# Designing a nanobody against SdhE

Our target is the FAD assembly factor SdhE from Permianibacter: MYENFATMIEQAEKRRLHYQCRRGMLELDVILLPYFEAMADQLDDAGIRRFAALLEEADPDLYTWLMGYGAPENPELLAAVAAIREFTLR

Our starting nanobody, numbered sequentially along its chain, is: EVQLVESGGGLVQAGGSLGLSCSASGLTFSDALVGWYRQAPGKQREFVARIFLGGSTEYADTVKGRFTISRDNAKNTVYLQMNSLKPEDTAVYYCSSLSAYSGRYWGQGTLVTVSS

Co-folded model of the target and the binder:
């Protein structure tokens, strides 16, 4: 069915992003993995794209932003970081 | 089996201080993002303070400057020192941990009552 094709693409992208959440840094893994596992099915396409873009950034930058030592200048990355940090407050 | 156990709650007069502690078994706090949350009757649970694996801390605006979170990894215990308490701080206080492989755990809570 056509819905199954779209669902297969979405699930493949989510598996790729889940793999990318494992940075090998416990400080990042403790934030990124729970966030994605809880929120992946609730994010719209824009949210998924912003998260995907964030995961392409270097680990030292992710550490800085997610630990609260600074913020990205790019508005799309800023939105992604804000969403993740807000999740950890819940 | 993971257990988080809060202690230190009680009745205190406004302007007073109270120290809470949270001890864990079945998980290691040095590997977790640990925080304190509170819930007043009829309200949603709200963030109070958290301490990251590297030791940095963050606070809700309503408690900043009055509350201090700290961690003793050797005792697998996290503390919340609450100073200059107000009646608005009356709530059940919960300890919570978030880890990469175990997810989020909650304690059963400890009641703090601040009388005027």
């Amino acid at each position: 069915m056509y819905e199954n094709f779209a669902t297969m693409i979405e699930q493949a992208e989510k598996r790729r992003l889940h793999y990318q959440c494992r940075r090998g840094m416990l400080e990042l893994d403790v934030i990124l993995l729970p966030y994605f596992e809880a929120m992946a099915d609730q994010l719209d396409d824009a949210g998924i794209r912003r998260f995907a873009a964030l995961l392409e950034e270097a680990d030292p930058d992710l550490y800085t932003w997610l630990m609260g030592y600074g913020a990205p200048e790019n508005p799309e990355l800023l939105a992604a970081v804000a969403a993740i940090r807000e999740f950890t407050l819940r | 089996e993971v257990q988080l156990v809060e202690s230190g709650g009680g009745l205190v007069q406004a302007g007073g201080s109270l120290g809470l502690s949270c001890s864990a078994s079945g998980l290691t706090f040095s590997d977790a993002l640990v925080g304190w949350y509170r819930q007043a009757p009829g309200k949603q649970r709200e963030f109070v303070a958290r301490i990251f694996l590297g030791g940095s801390t963050e606070y809700a605006d309503t408690v900043k400057g009055r509350f201090t979170i700290s961690r003793d990894n050797a005792k697998n215990t996290v503390y919340l020192q609450m100073n200059s308490l107000k009646p608005e701080d009356t709530a059940v206080y919960y300890c919570s941990s978030l880890s990469a492989y175990s997810g989020r755990y909650w304690g059963q809570g400890t009641l703090v009552t601040v009388s005027s």

Every structure and binding outcome here is a computer prediction, not a measurement.

## 1. Positions 50 and 100

The sequence containing arginine 50 to tyrosine, in CDR2, and alanine 100 to valine, in CDR3, is predicted to bind more loosely than the start. Neither design docks convincingly, so contacts cannot tell us why. The start remains our template, the design we build on and compare against.

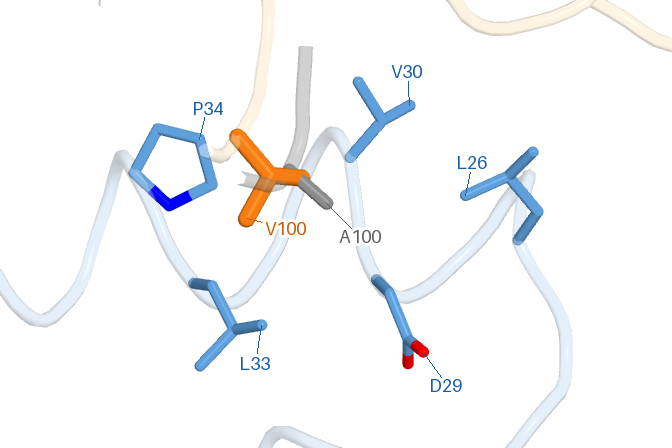
Alanine 100 to valine near the target's Asp29 and Val30, with the old side chain gray, the new one orange and target residues blue. These views use one predicted model apiece and draw its polar contacts as dashes; a bond that most other predictions lack is treated as absent in the text.

## 2. Positions 50, 52, 99 and 104

Now take arginine 50 to tyrosine, phenylalanine 52 to threonine, serine 99 to leucine and arginine 104 to glutamine, across CDR2 and CDR3. Our prediction: affinity-reducing. Again there is no reliable pose to interpret, and we keep the template.

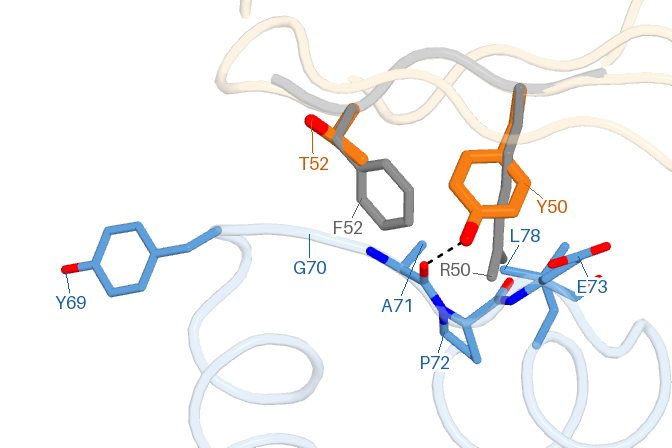
Arginine 50 to tyrosine and phenylalanine 52 to threonine by the target's Tyr69 and Pro72, with the old binder overlaid on the new pose.

## 3. Positions 33, 53, 98 and 104

Relative to the template, leucine 33 to isoleucine, leucine 53 to phenylalanine, leucine 98 to phenylalanine and arginine 104 to glutamate together weaken the predicted association. These edits span all three CDRs, but the placement stays uncertain, and we drop them.

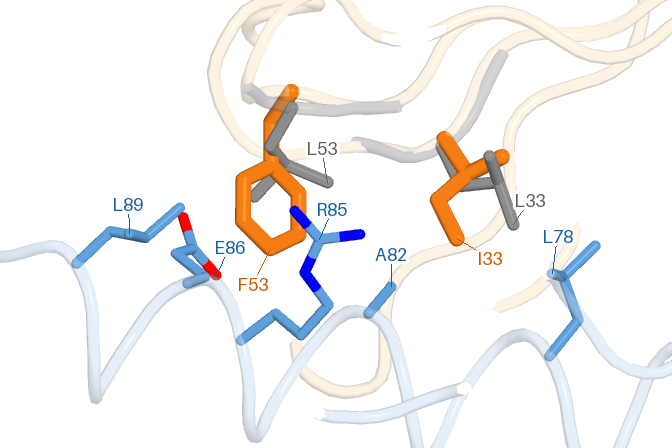
Leucine 53 to phenylalanine and leucine 33 to isoleucine by the target's Arg85 and Leu89, with the old binder overlaid on the new pose.

## 4. Positions 31 and 99

The sequence containing aspartate 31 to serine, in CDR1, and serine 99 to threonine, in CDR3, is predicted to bind far more tightly. We now have a credible pose. Ser31 grazes the target's Leu26 and Val30, while Thr99 brushes its Val30 and Pro34.

Why would such light contacts matter? Perhaps an aspartate is unwelcome on a hydrophobic patch with the target's Glu27 and Asp29 nearby, though we cannot separate the two edits. Both enter the template.

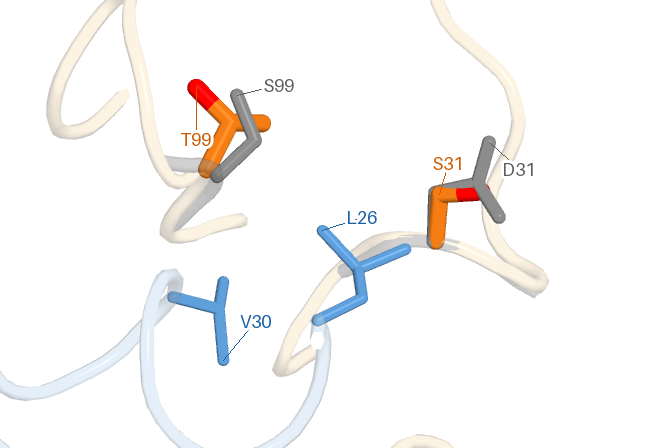
Aspartate 31 to serine and serine 99 to threonine, with the target's Leu26 and Val30.

## 5. Position 53

Next is leucine 53 to valine, in CDR2. Our prediction: affinity-enhancing. Both side chains rest against the target's Leu26, Glu27 and Val30, so the contacts alone do not explain the gain. The shorter, less flexible valine may simply fit this helix more comfortably. We carry it forward.

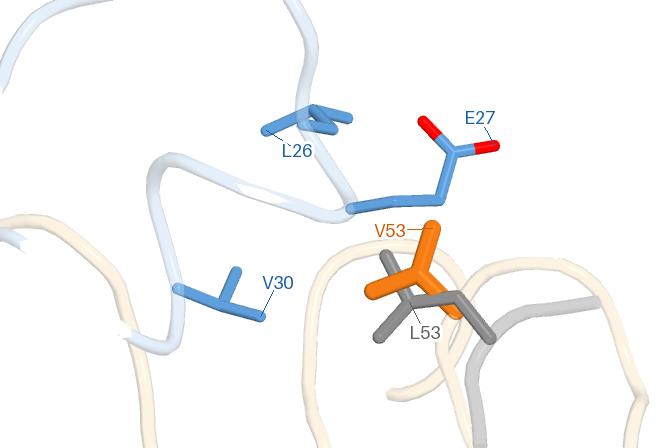
Leucine 53 to valine beside the target's Leu26, Glu27 and Val30.

## 6. Positions 29, 50, 52 and 54

Relative to the template, phenylalanine 29 to isoleucine, arginine 50 to valine, phenylalanine 52 to tyrosine and glycine 54 to serine together strengthen the predicted association.

Consider the binder's Arg50. It hydrogen-bonds to the target's Thr88 but sits close to the target's Arg85, another positive charge. Valine gives up the bond, removes the likely repulsion and still leans on the target's Leu89.

Tyr52 keeps phenylalanine's packing on the target's Ile31 and Met67. Ser54 adds faint contacts with the target's Tyr63 and Met67 to the one with Glu27, and CDR1 position 29 has no lasting contact either way. Charge relief is plausible but untested alone. All four edits join the template.

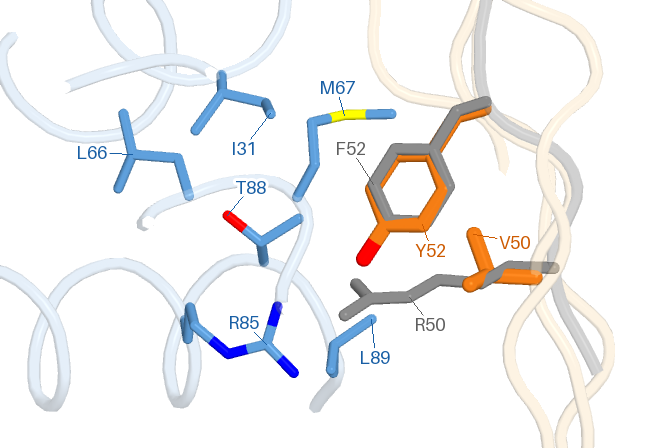
Phenylalanine 52 to tyrosine and arginine 50 to valine, with the target's Ile31, Met67, Arg85 and Leu89.

## 7. Positions 50, 52, 99 and 101

The sequence containing valine 50 to tyrosine, tyrosine 52 to phenylalanine, threonine 99 to tyrosine and tyrosine 101 to glutamine is predicted to bind far more loosely. The pose becomes unreliable. Large rings replace small side chains facing the target's Leu89, Val30 and Pro34, so crowding is a reasonable guess. The template stands.

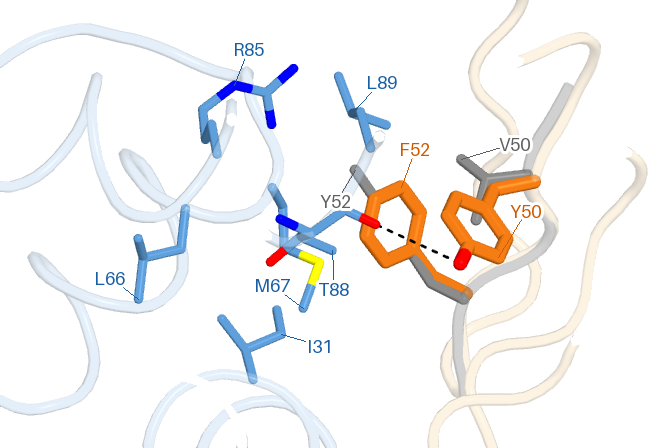
Tyrosine 52 to phenylalanine and valine 50 to tyrosine near the target's Ile31, Met67 and Leu89.

## 8. Position 101

What about tyrosine 101 to glycine, in CDR3? Our prediction: roughly affinity-neutral. The tyrosine only skims the target's Arg22 and Leu33, and glycine loses even that, so the ring seems dispensable. With nothing gained, we keep the template.

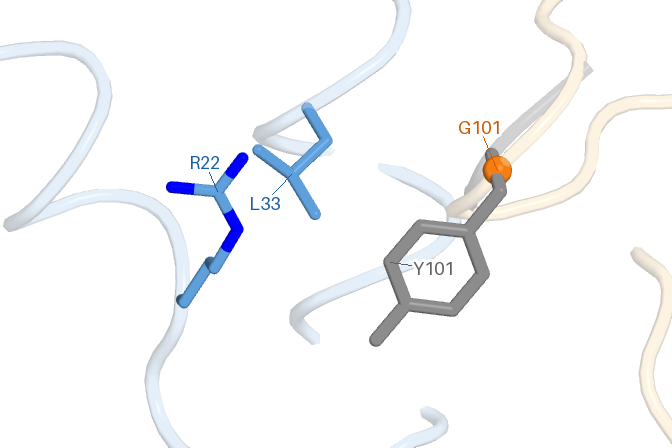
Tyrosine 101 to glycine, with the target's Arg22 and Leu33.

## 9. Positions 31, 52, 99 and 101

Relative to the template, serine 31 to lysine, tyrosine 52 to phenylalanine, threonine 99 to serine and tyrosine 101 to aspartate leave the predicted association about the same.

Lys31 settles against the target's Leu26, while Phe52 holds the target's Met67 but loses Ile31. Ser99 keeps threonine's light contacts, and Asp101 just reaches the target's Arg22. Since serine is tolerated at 99 here, removing Asp31 looks the likelier source of variant 4's gain. We adopt none of these edits.

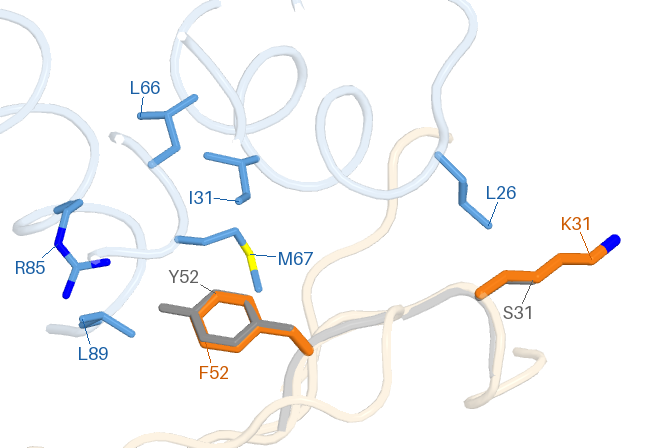
Tyrosine 52 to phenylalanine and serine 31 to lysine, with the target's Leu26, Ile31 and Met67.

## 10. Positions 31, 52, 56 and 98

The sequence containing serine 31 to threonine, tyrosine 52 to lysine, serine 56 to alanine and leucine 98 to phenylalanine is predicted to bind far more loosely. No dependable pose remains. Lysine puts a charge where a ring met the target's Ile31 and Met67, and alanine cannot replace serine's hydrogen bond to the target's Tyr69. Either could hurt, as could extra bulk against the target's Pro34. We discard the set.

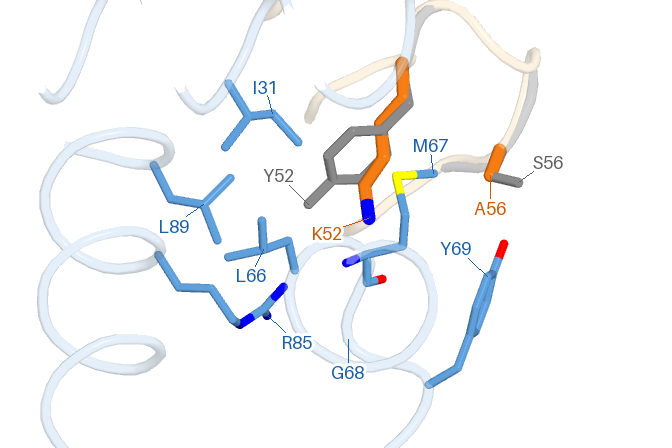
Tyrosine 52 to lysine and serine 56 to alanine by the target's Met67 and Tyr69, with the variant overlaid on the template's pose.

## 11. Position 31

Here is serine 31 to lysine by itself. Our prediction: essentially affinity-neutral. Serine's glancing contacts with the target's Leu26 and Val30 give way to firmer packing on Leu26 alone. That extra contact apparently buys little, and serine stays.

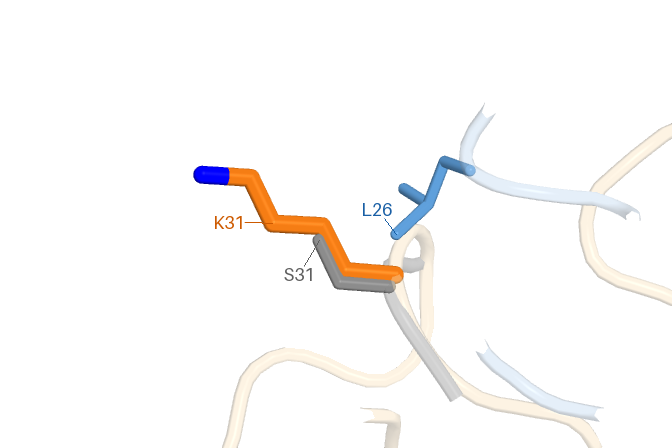
Serine 31 to lysine beside the target's Leu26.

## 12. Positions 31 and 98

Relative to the template, serine 31 to glycine with leucine 98 to tyrosine weakens the predicted association. Glycine keeps serine's faint contacts. Tyr98 reaches beyond the target's Pro34 to Phe87 and Thr88, but the binder's Arg104 loses its hydrogen bond to the Phe87 backbone. The ring may displace that arginine, although glycine could also loosen CDR1. Neither edit is kept.

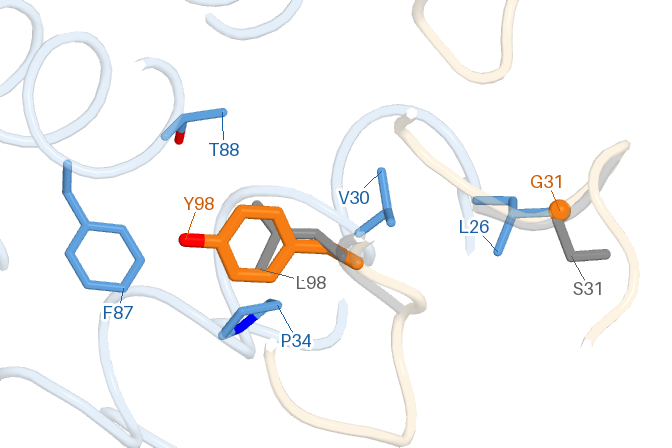
Leucine 98 to tyrosine and serine 31 to glycine, with the target's Leu26, Pro34, Phe87 and Thr88.

## 13. Positions 33 and 100

The sequence containing leucine 33 to phenylalanine and alanine 100 to threonine is predicted to bind far more loosely. Its placement is uncertain. In the template, the binder's Leu33 lies against the target's Val30 and Thr88, and Ala100 against the target's Asp29. Both edits add bulk, so either may overfill a snug site. We keep the smaller residues.

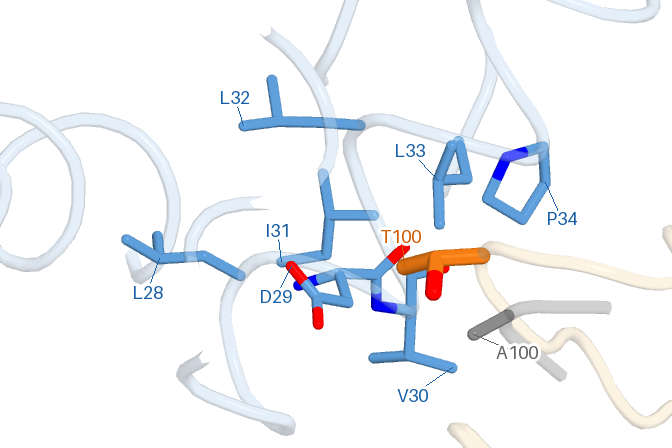
Alanine 100 to threonine by the target's Asp29 and Val30, with the variant overlaid on the template's pose.

## 14. Position 103

Now glycine 103 to proline, in CDR3. Our prediction: about affinity-neutral. Only a fleeting touch on the target's Pro34 disappears, and the loop seems to tolerate the stiffer residue. The template is unchanged.

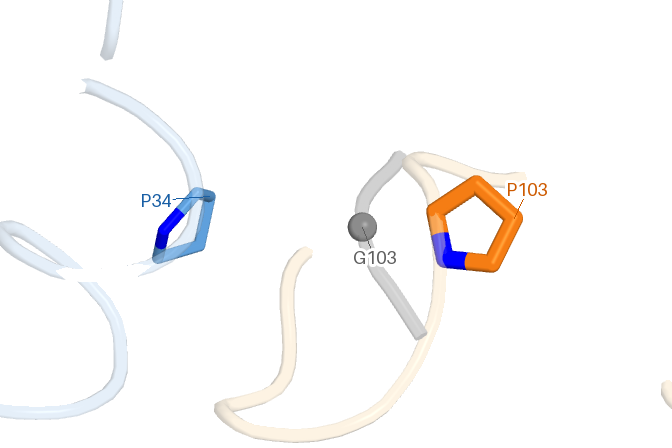
Glycine 103 to proline, with the target's Pro34.

## 15. Positions 56, 58, 98 and 104

Relative to the template, serine 56 to leucine, glutamate 58 to isoleucine, leucine 98 to glutamate and arginine 104 to proline greatly weaken the predicted association. We lose any trustworthy pose.

Look at what is removed: Ser56's hydrogen bond to the target's Tyr69, Glu58's salt bridge to its Arg85, Leu98's packing on its Pro34, and Arg104's bonds to its backbone at Phe87 and Thr88. We cannot apportion the damage, and we reject all four.

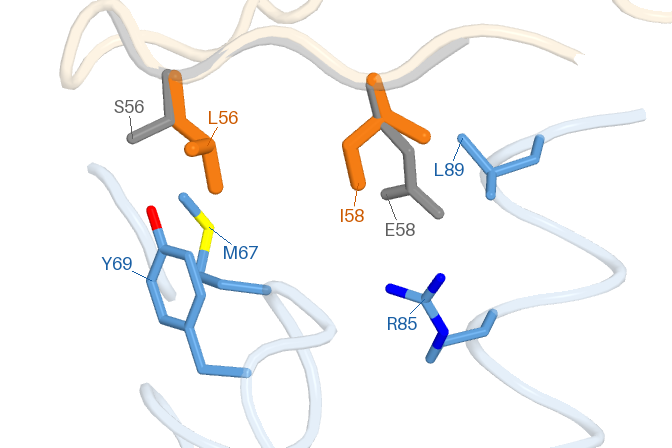
Glutamate 58 to isoleucine and serine 56 to leucine by the target's Tyr69 and Arg85, with the variant overlaid on the template's pose.

## 16. Position 52

The sequence containing tyrosine 52 to arginine is predicted to bind far more loosely. Arginine still meets the target's Met67, but loses Ile31 and brings positive charge near the target's Arg85. The binder's Ser56 also loses its bond to the target's Tyr69. This single edit suggests that the site needs an uncharged ring, and tyrosine stays.

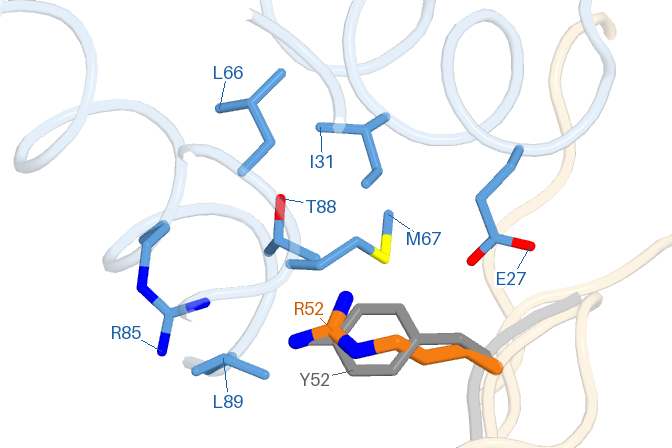
Tyrosine 52 to arginine, with the target's Ile31, Met67 and Arg85.

## What this target wants

Our best design is variant 6, which carries the edits of variants 4, 5 and 6. It has a confidently modelled interface and is predicted to bind far better than the start.

Its sequence is: EVQLVESGGGLVQAGGSLGLSCSASGLTISSALVGWYRQAPGKQREFVAVIYVSGSTEYADTVKGRFTISRDNAKNTVYLQMNSLKPEDTAVYYCSSLTAYSGRYWGQGTLVTVSS

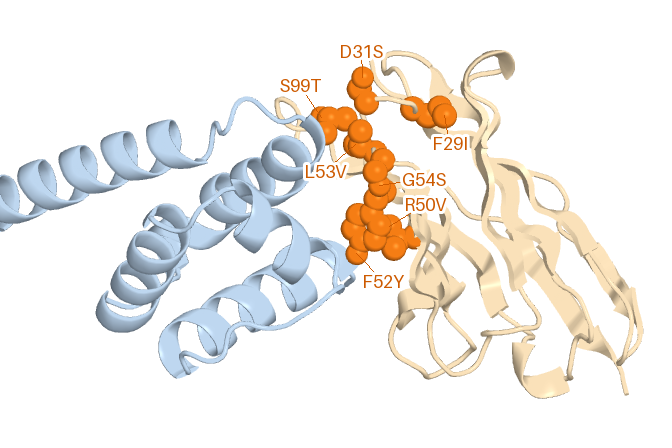
The final complex, with the target pale blue, the binder pale orange and side chains that differ from the start as orange spheres.

The predictions favor compact hydrophobic side chains on the binder: Leu33 and Val53 against the target's Val30, Val50 against its Leu89, and Leu98 against its Pro34. They favor little bulk at 100, and tyrosine or phenylalanine at 52, facing the target's Met67. The framework contributes too: Phe47 and Tyr37 cover the target's Leu89, and Tyr37 hydrogen-bonds to the backbone there and at Arg90.

They also favor keeping the binder's polar anchors, though none was edited alone: Ser56 for the target's Tyr69, Glu58 for its Arg85, and Arg104 for its backbone at Phe87 and Thr88. Binder positions 101 and 103 look permissive, and 31 accepts serine or lysine.

The clearest thing to avoid is positive charge at binder position 52, near the target's Arg85. On evidence from combined edits only, the predictions also disfavor arginine at 50, aspartate at 31, and large rings at 33, 50, 98 and 99.